Scientist: The site on our target, a Pseudomonas LuxR family transcriptional regulator, mixes greasy helical side chains with charged groups and polar loops. How does an antibody Fv cover the first without stranding the rest away from water?

The target sequence is: MKANTQQIEDSQADTPIRLTPREQQVLLWCAYGKSSWEIGQILQCQESTVNFHVGNILRKFDVSTRVAAVIKAIRYGMLAEQ

The starting design is: VH: QVQLVQSGAEVKKPGSSVKVSCKASGGTLRFLLISWVRQAPGQGLEWMGWIFPLLGKTNYAQKFQGRVIITADESSNTAYMELNSLKSEDTAVYYCAKGEPSVYDNDGEIEDFALDIWGQGTMVTVSS VL: DIVLTQTPLSLPVSLGDQASISCRSSQSVVYSDGNTYFHWYLQKPGQSPKLLIYKVSNRASGVPDRFSGSGSGTDFTLKISRVEAEDLGVYFCSQILPGGRYTFGAGTKLELK

The two are predicted to dock like this:
Amino acid sequence: MKANTQQIEDSQADTPIRLTPREQQVLLWCAYGKSSWEIGQILQCQESTVNFHVGNILRKFDVSTRVAAVIKAIRYGMLAEQ
Amino acid sequence: QVQLVQSGAEVKKPGSSVKVSCKASGGTLRFLLISWVRQAPGQGLEWMGWIFPLLGKTNYAQKFQGRVIITADESSNTAYMELNSLKSEDTAVYYCAKGEPSVYDNDGEIEDFALDIWGQGTMVTVSS
Amino acid sequence: DIVLTQTPLSLPVSLGDQASISCRSSQSVVYSDGNTYFHWYLQKPGQSPKLLIYKVSNRASGVPDRFSGSGSGTDFTLKISRVEAEDLGVYFCSQILPGGRYTFGAGTKLELK
Repeated sequence: MKANTQQIEDSQADTPIRLTPREQQVLLWCAYGKSSWEIGQILQCQESTVNFHVGNILRKFDVSTRVAAVIKAIRYGMLAEQ
Repeated sequence: QVQLVQSGAEVKKPGSSVKVSCKASGGTLRFLLISWVRQAPGQGLEWMGWIFPLLGKTNYAQKFQGRVIITADESSNTAYMELNSLKSEDTAVYYCAKGEPSVYDNDGEIEDFALDIWGQGTMVTVSS
Repeated sequence: DIVLTQTPLSLPVSLGDQASISCRSSQSVVYSDGNTYFHWYLQKPGQSPKLLIYKVSNRASGVPDRFSGSGSGTDFTLKISRVEAEDLGVYFCSQILPGGRYTFGAGTKLELK
């Protein structure tokens, strides 16, 4: 349903995945198909900073692609509606 | 909680087309896996296809391939099912339903495994 | 496609009875990830279908514990320990393997004698 600094649970979410507030923002824009450069323009940071956050998100979800991270976030109720 | 509200009943002539809408609320359509299932009077359930707007992917049952078009309009948060070249045997209640997306082997492959939220159904009657 | 065969097609009961509904698949619905993508739905008269049991034995939210699902391989069973009036309707088994297509059983009508 939504993501925030609090841990979001679903029926399979006994394993906590904790995203920082910035990681939550980056992930949401990934879910809308924005490139790292576009996300940098939206969040007023450099593309390399966005890529750093993406790397952390991928590690935390234990996945290799942004799409896989987004899908896990949807399943765990970790995407906020904006 | 996600809710799905469908358009009203329709009466159609053979050879025409019908387009049924499915408006989502309490959730963003882009992130929803929407299936369409129909039920002829007194009969069982028949799956027609699904759409996952996040990936721009559709999957159609072989029986309906070439006759069914499933689309999504994210701006209105509404999915659509269009069935062409209608015949009397297409008389049925048409449901949209939300599935749960999942990830397979870290590759992000989409799987729809259960239909947990259903629309109220749309009666489509095809008669001369 | 995977064919699901439900038995019986009609199940007359009295309130308070135990009820058992069977569904057999034409091939295994166990996926390579170890999950069994086999589900049950209930359609009450005049209503949309509702998810009852997912992945063989897991009750959907709000489903009373008098409902239980079991099975493995190709043979699956839904049991109701004490039938109540609200349980009457048509029960459908279903499957979807990852990358596959949904199929449904023909339905079992649970009705009063």

Colleague: We can compare each mutant with the parent sequence, meaning the best design so far. All structures and binding outcomes here are predictions, untested by experiment. Numbering runs sequentially along each chain, not by an antibody scheme.

Scientist: Take VH R to L at position 30, L to I at 55 and S to Q at 102, with VL Y to S at 54. Would switching to this mutant improve our hit?

Colleague: No, a large predicted setback. In the parent, VH R30 hydrogen-bonds to the target's A31 backbone and lies against Y32, while VH L55 and S102 meet target V67 and R75. The mutant has no reliable pose, so the cause is unclear.

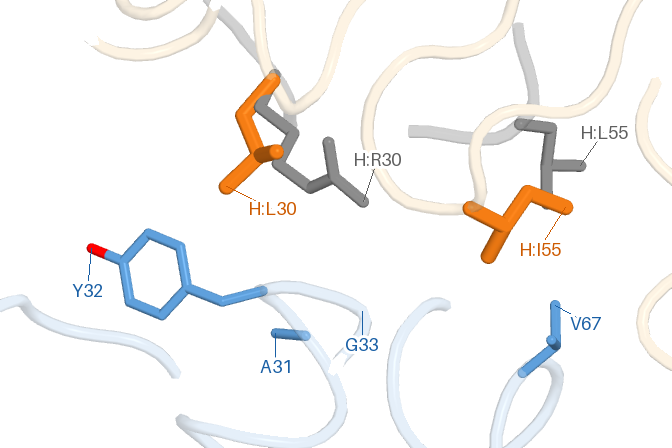
VH R to L at 30 and L to I at 55 near target A31, Y32 and V67, with old side chains gray, new ones orange and target residues blue. Here and below, any dashes link polar atoms that lie close in one sampled model; the discussion ignores those that don't recur across predictions.

Scientist: What happens to affinity with VH T to D at position 28, F to Y at 52, L to R at 54 and S to A at 102?

Colleague: Predicted affinity falls sharply. VH F52 normally covers target I71, and VH L54 covers target A31 and V70. Added polarity may suit this greasy patch poorly, though the new contacts are uncertain.

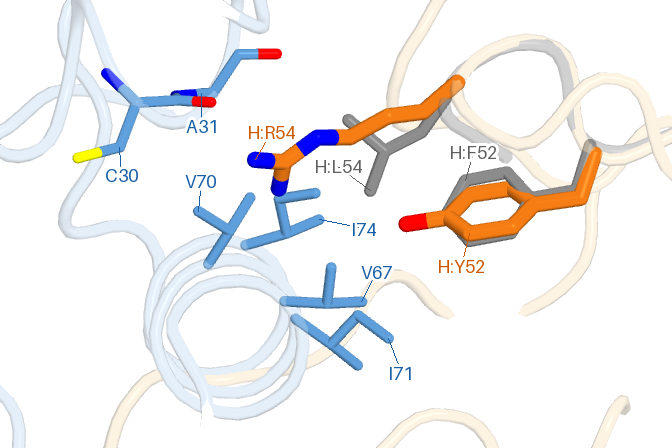
VH L to R at 54 and F to Y at 52, overlaid on the parent pose near target A31, V70 and I71.

Scientist: Would VH L to R at position 54 with P to I at 101 outcompete the parent?

Colleague: No, it is expected to lose badly. VH P101 only grazes the target, and the mutant cannot be placed confidently. Arginine again replaces a contacting leucine, so I suspect the cost of burying charge, though neither mutant isolates it.

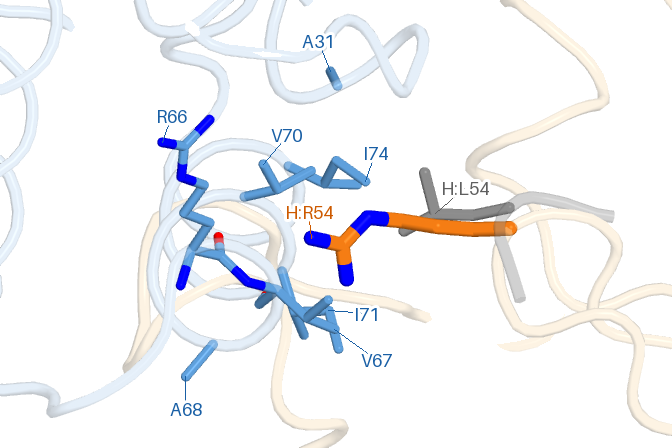
VH L to R at 54, overlaid on the parent pose near target A31 and V70.

Scientist: What is the binding consequence of VH F to I at position 52 with L to A at 55?

Colleague: None, as modelled. The smaller side chains lose target I71 and most of the contact with V67. But the pose shifts, letting VH L54 reach both and VH P101 reach I71, which may compensate. The parent stays.

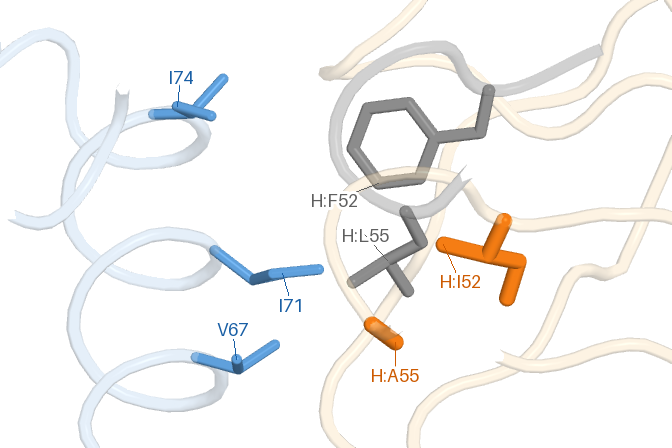
VH L to A at 55 and F to I at 52 near target V67 and I71.

Scientist: Would VH F to T at position 31 with N to L at 106 improve our hit?

Colleague: No, a predicted setback, with no dependable pose. VH F31 spans target A31, Y32, I74 and L79, whereas VH N106 has no regular partner. Small, polar threonine probably cannot replace that ring.

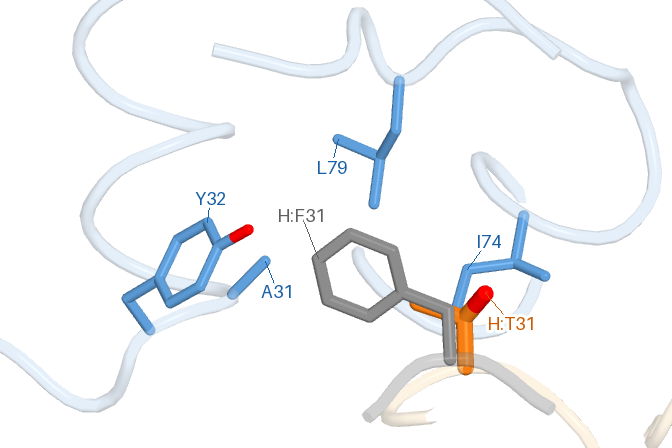
VH F to T at 31, overlaid on the parent pose near target Y32, I74 and L79.

Scientist: Tell me what these VH substitutions do to affinity: T to V at position 28, R to P at 30, F to V at 31 and S to G at 102.

Colleague: They lower predicted affinity greatly. Proline cannot supply arginine's hydrogen bond to target A31, and valine covers less than phenylalanine. Without a trustworthy pose, these remain guesses at the cause.

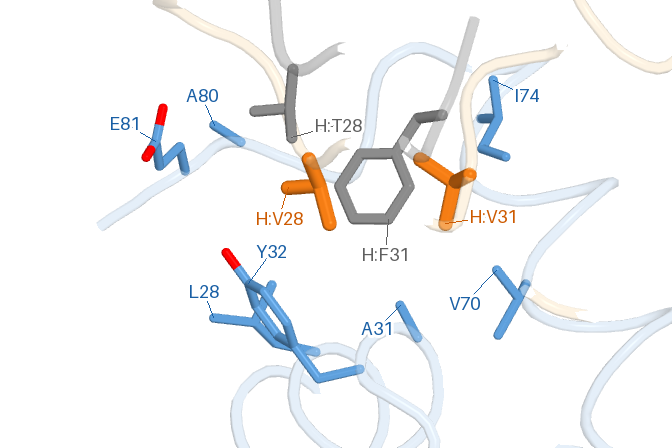
VH F to V at 31 and T to V at 28 near target Y32, I74 and E81.

Scientist: Would VH R to I at position 30, L to I at 54 and D to G at 107, plus VL Y to R at 54, outcompete the parent?

Colleague: No, it loses heavily in the prediction, and its placement is uncertain. Isoleucine at VH 30 has no side-chain donor for target A31, and altered branching at VH 54 could disturb the fit against target V70.

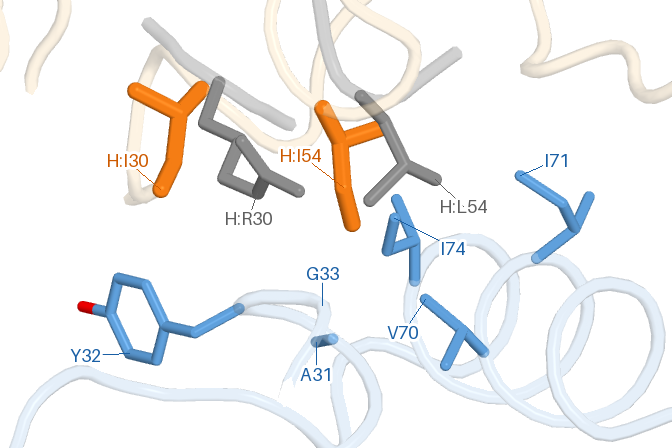
VH L to I at 54 and R to I at 30 near target A31, Y32 and V70.

Scientist: A verdict on VH F to D at position 52 with N to D at 106?

Colleague: Decline, predicted to be steep. No convincing pose emerges, but replacing the ring on target I71 with a carboxylate plausibly sets a charge against a surface that cannot pair with it.

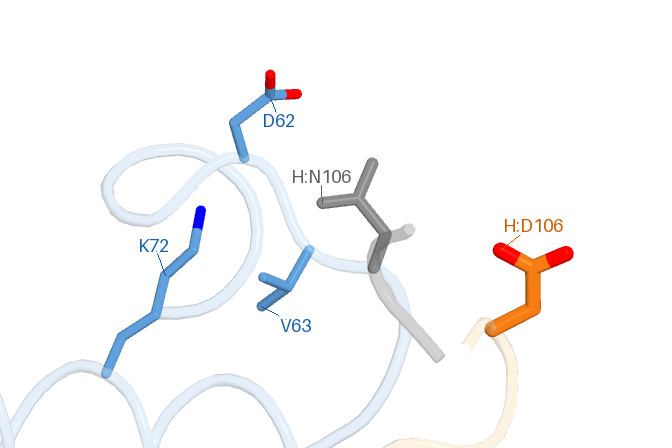
VH N to D at 106, overlaid on the parent pose near target D62, V63 and K72.

Scientist: Would adopting VH S to D at position 102 with N to H at 106 help?

Colleague: No, it is a lateral change in predicted binding, so the parent stays. VH D102 keeps serine's contact with target R75 and adds a salt bridge, while VH H106 brushes target S64. The bridge may only repay the cost of stripping water from both charges.

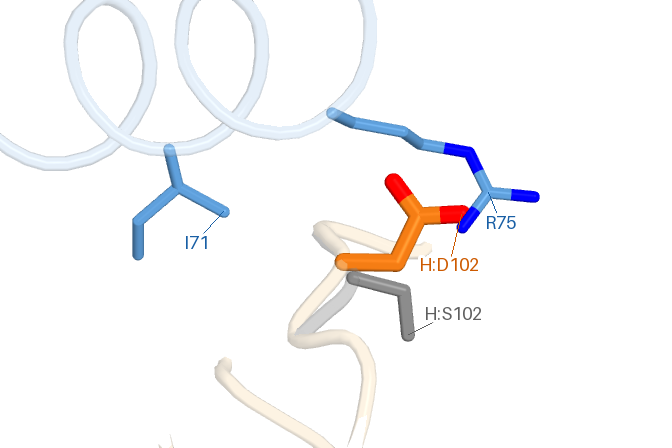
VH S to D at 102 near target I71 and R75.

Scientist: What do VH G to L at position 108 and F to L at 113 do to affinity?

Colleague: They raise predicted affinity, and both enter the parent sequence. Glycine only skims target A68 and I71, whereas VH L108 rests on target V67. The pose shifts, and VH N106 hydrogen-bonds to the target's S64 backbone. Extra hydrophobic burial may help, though VH L113 could contribute without steady contact.

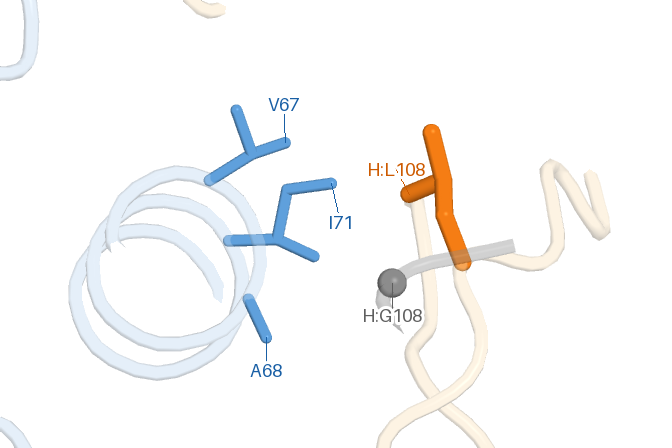
VH G to L at 108 near target V67, A68 and I71.

Scientist: Would VH E to I at position 100 with A to I at 114 outcompete that parent?

Colleague: Yes, it is expected to, and both carry forward. VH I100 lies against target R75, as glutamate does, and VH I114 now grazes it. The pose moves and the bond to target S64 disappears. Arginine's hydrocarbon stem may welcome nonpolar neighbours.

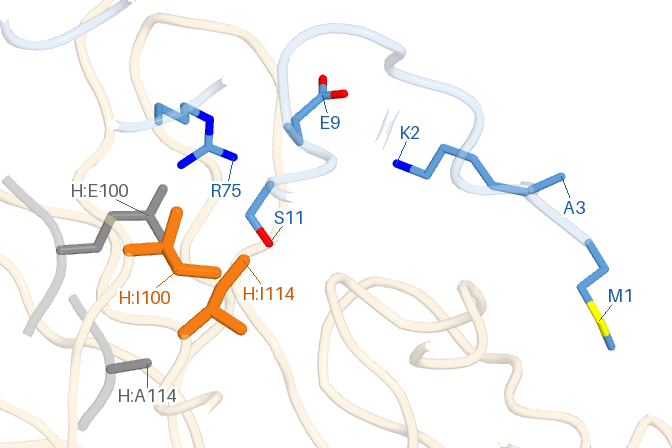
VH E to I at 100 and A to I at 114 near target E9, S11 and R75.

Scientist: A verdict on VH F to Y at position 52 with VL S to L at 57?

Colleague: Decline, by prediction. VH F52 now sits on target I74, but tyrosine only skims I71 and I74, and VH F31 loses target L28. VL 57 makes no steady contact either way, so the added hydroxyl is the likelier problem.

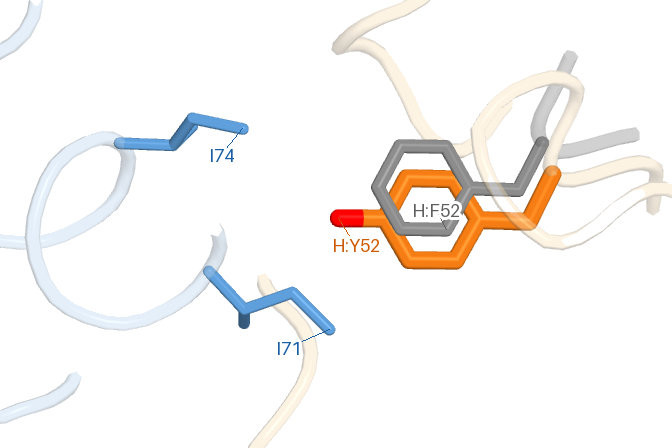
VH F to Y at 52 near target I71 and I74.

Scientist: Would VH F to R at position 31 with S to P at 102 improve our hit?

Colleague: No, a major predicted setback, with no reliable pose. VH F31 nestles among target L28, A31, Y32, I74, L79 and E81, a mostly nonpolar setting that probably disfavors arginine. Proline might also distort CDR-H3.

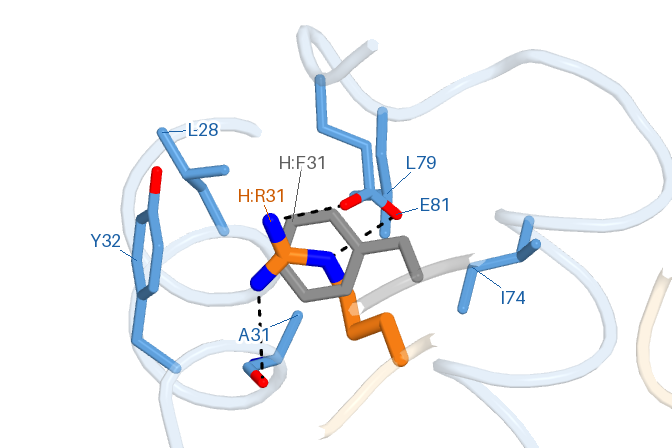
VH F to R at 31 near target L28, Y32, I74 and L79.

Scientist: How does affinity respond to VH I to E at position 100 and L to G at 108, with VL Y to F at 31 and F to L at 38?

Colleague: Computed affinity drops sharply. In a shifted pose, VH E100 scarcely reaches target R75, and VH G108 gives up target V67 and A68. Neither VL position makes steady contact, which points toward the two reversions.

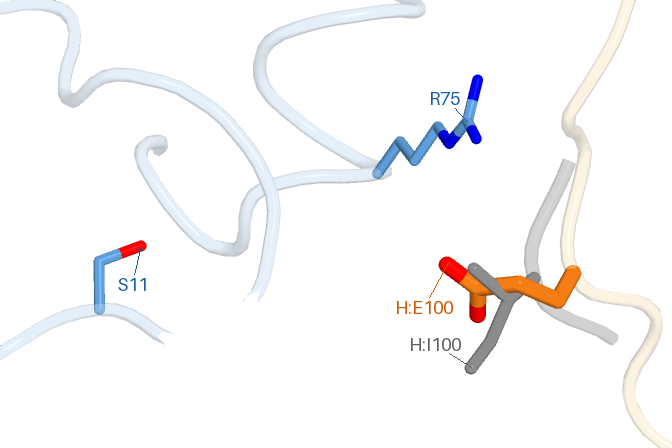
VH I to E at 100 near target S11 and R75.

Scientist: Would VH F to S at position 52 and L to W at 54, with VL Y to N at 54 and S to D at 57, outcompete the parent?

Colleague: No, it is predicted to trail far behind. Serine may leave target I74 uncovered, and tryptophan may crowd target A31 and V70, but the pose is too uncertain to tell.

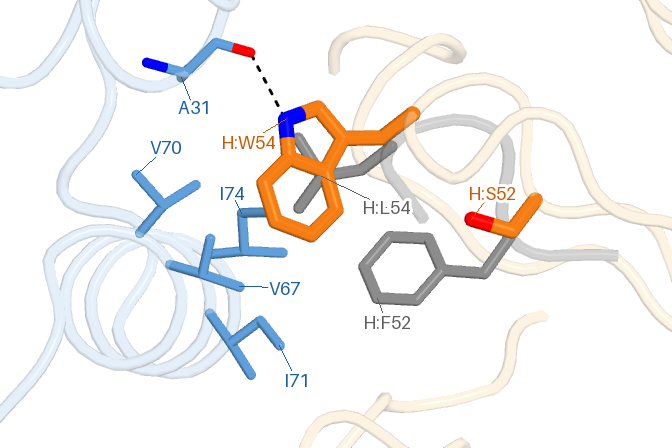
VH L to W at 54 and F to S at 52 near target A31, V70 and I74.

Scientist: A verdict on VH Y to N at position 104, with VL Y to H at 31, Y to M at 54 and S to L at 61?

Colleague: Improvement, as modelled, and all four join the parent sequence. VL 54 goes from grazing target E9 and D10 to resting on Q7. VL L61 newly contacts target N4 and forms a backbone hydrogen bond with Q6. As the pose shifts, target R75 gains a hydrogen bond from VH S102, contact with VH L113 and a salt bridge with VL D33, and escapes the like charge of VL K55. No single substitution can take the credit.

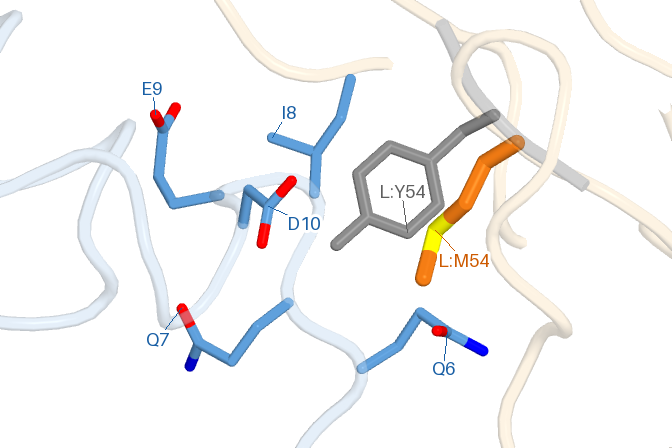
VL Y to M at 54 near target Q7, E9 and D10.

Scientist: Would switching to VH F to P at position 31 with L to H at 54 help?

Colleague: No, a large predicted setback. VH P31 keeps only target I74 and L79, and VH T28 loses its hydrogen bonds to target E81. VH H54 retains leucine's contacts and adds a hydrogen bond to target A31, so the missing ring seems the likelier cause.

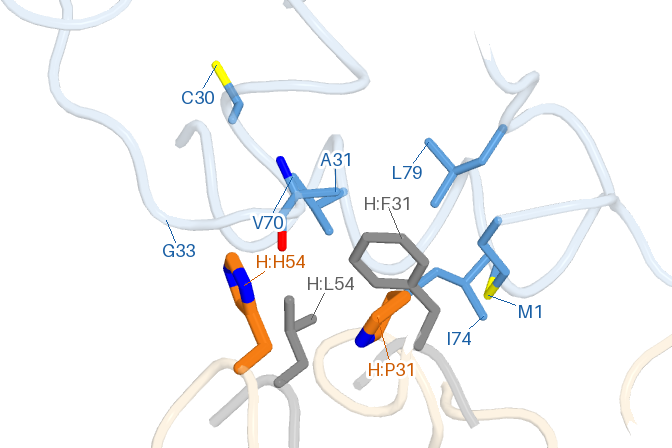
VH F to P at 31 and L to H at 54 near target A31, V70, I74 and L79.

Scientist: Tell me what VH L to F at position 113 with VL L to S at 61 does to affinity.

Colleague: It lowers predicted affinity, so both leucines stay. VH F113 leaves target R75, VL S61 releases target N4 and Q6, and the VL D33 salt bridge disappears. Either reversion could be responsible.

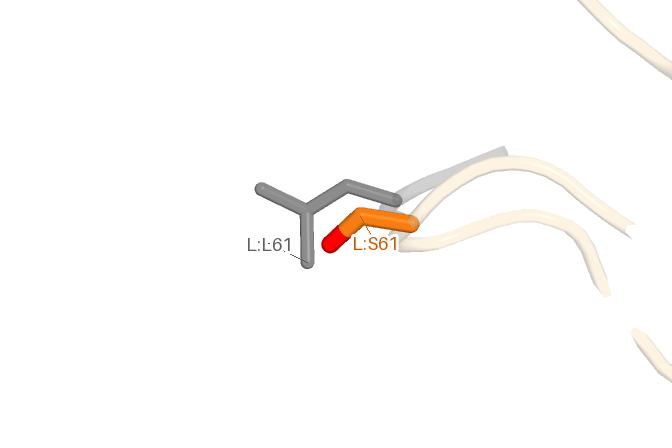
VL L to S at 61, with the parent overlaid on the mutant pose and no target residue close enough to draw.

Scientist: Which design is best overall?

Colleague: The one carrying VH I100, N104, L108, L113 and I114 with VL H31, M54 and L61. It has a confidently modelled interface and is predicted to bind far better than the start.

Its sequence is: VH: QVQLVQSGAEVKKPGSSVKVSCKASGGTLRFLLISWVRQAPGQGLEWMGWIFPLLGKTNYAQKFQGRVIITADESSNTAYMELNSLKSEDTAVYYCAKGIPSVNDNDLEIEDLILDIWGQGTMVTVSS VL: DIVLTQTPLSLPVSLGDQASISCRSSQSVVHSDGNTYFHWYLQKPGQSPKLLIMKVSNRALGVPDRFSGSGSGTDFTLKISRVEAEDLGVYFCSQILPGGRYTFGAGTKLELK

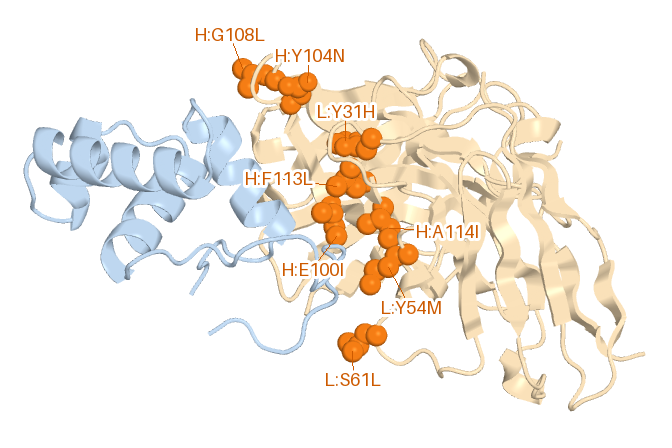
The final complex, with the target pale blue, the binder pale orange and side chains that differ from the start as orange spheres.

Scientist: So what does this target want from a binder?

Colleague: The predictions favor nonpolar cover for its helices: phenylalanine at VH 31 and 52, leucine at VH 54, and VH P101 and V103 against target I71. VH T28 and R30 add hydrogen bonds alongside. Target R75 seems to suit mixed company, with aliphatic VH I100 and L113, polar VH S102 and VL Y37, and acidic VL D33. VL M54, K55 and L61, with VH I114, hold the target's N-terminal loop.

Since substitutions come in groups, the cautions are inferences: avoid losing the ring at VH 31 or the arginine at VH 30, adding polarity at VH 52, or putting arginine or tryptophan at VH 54. An extra salt bridge need not improve predicted binding.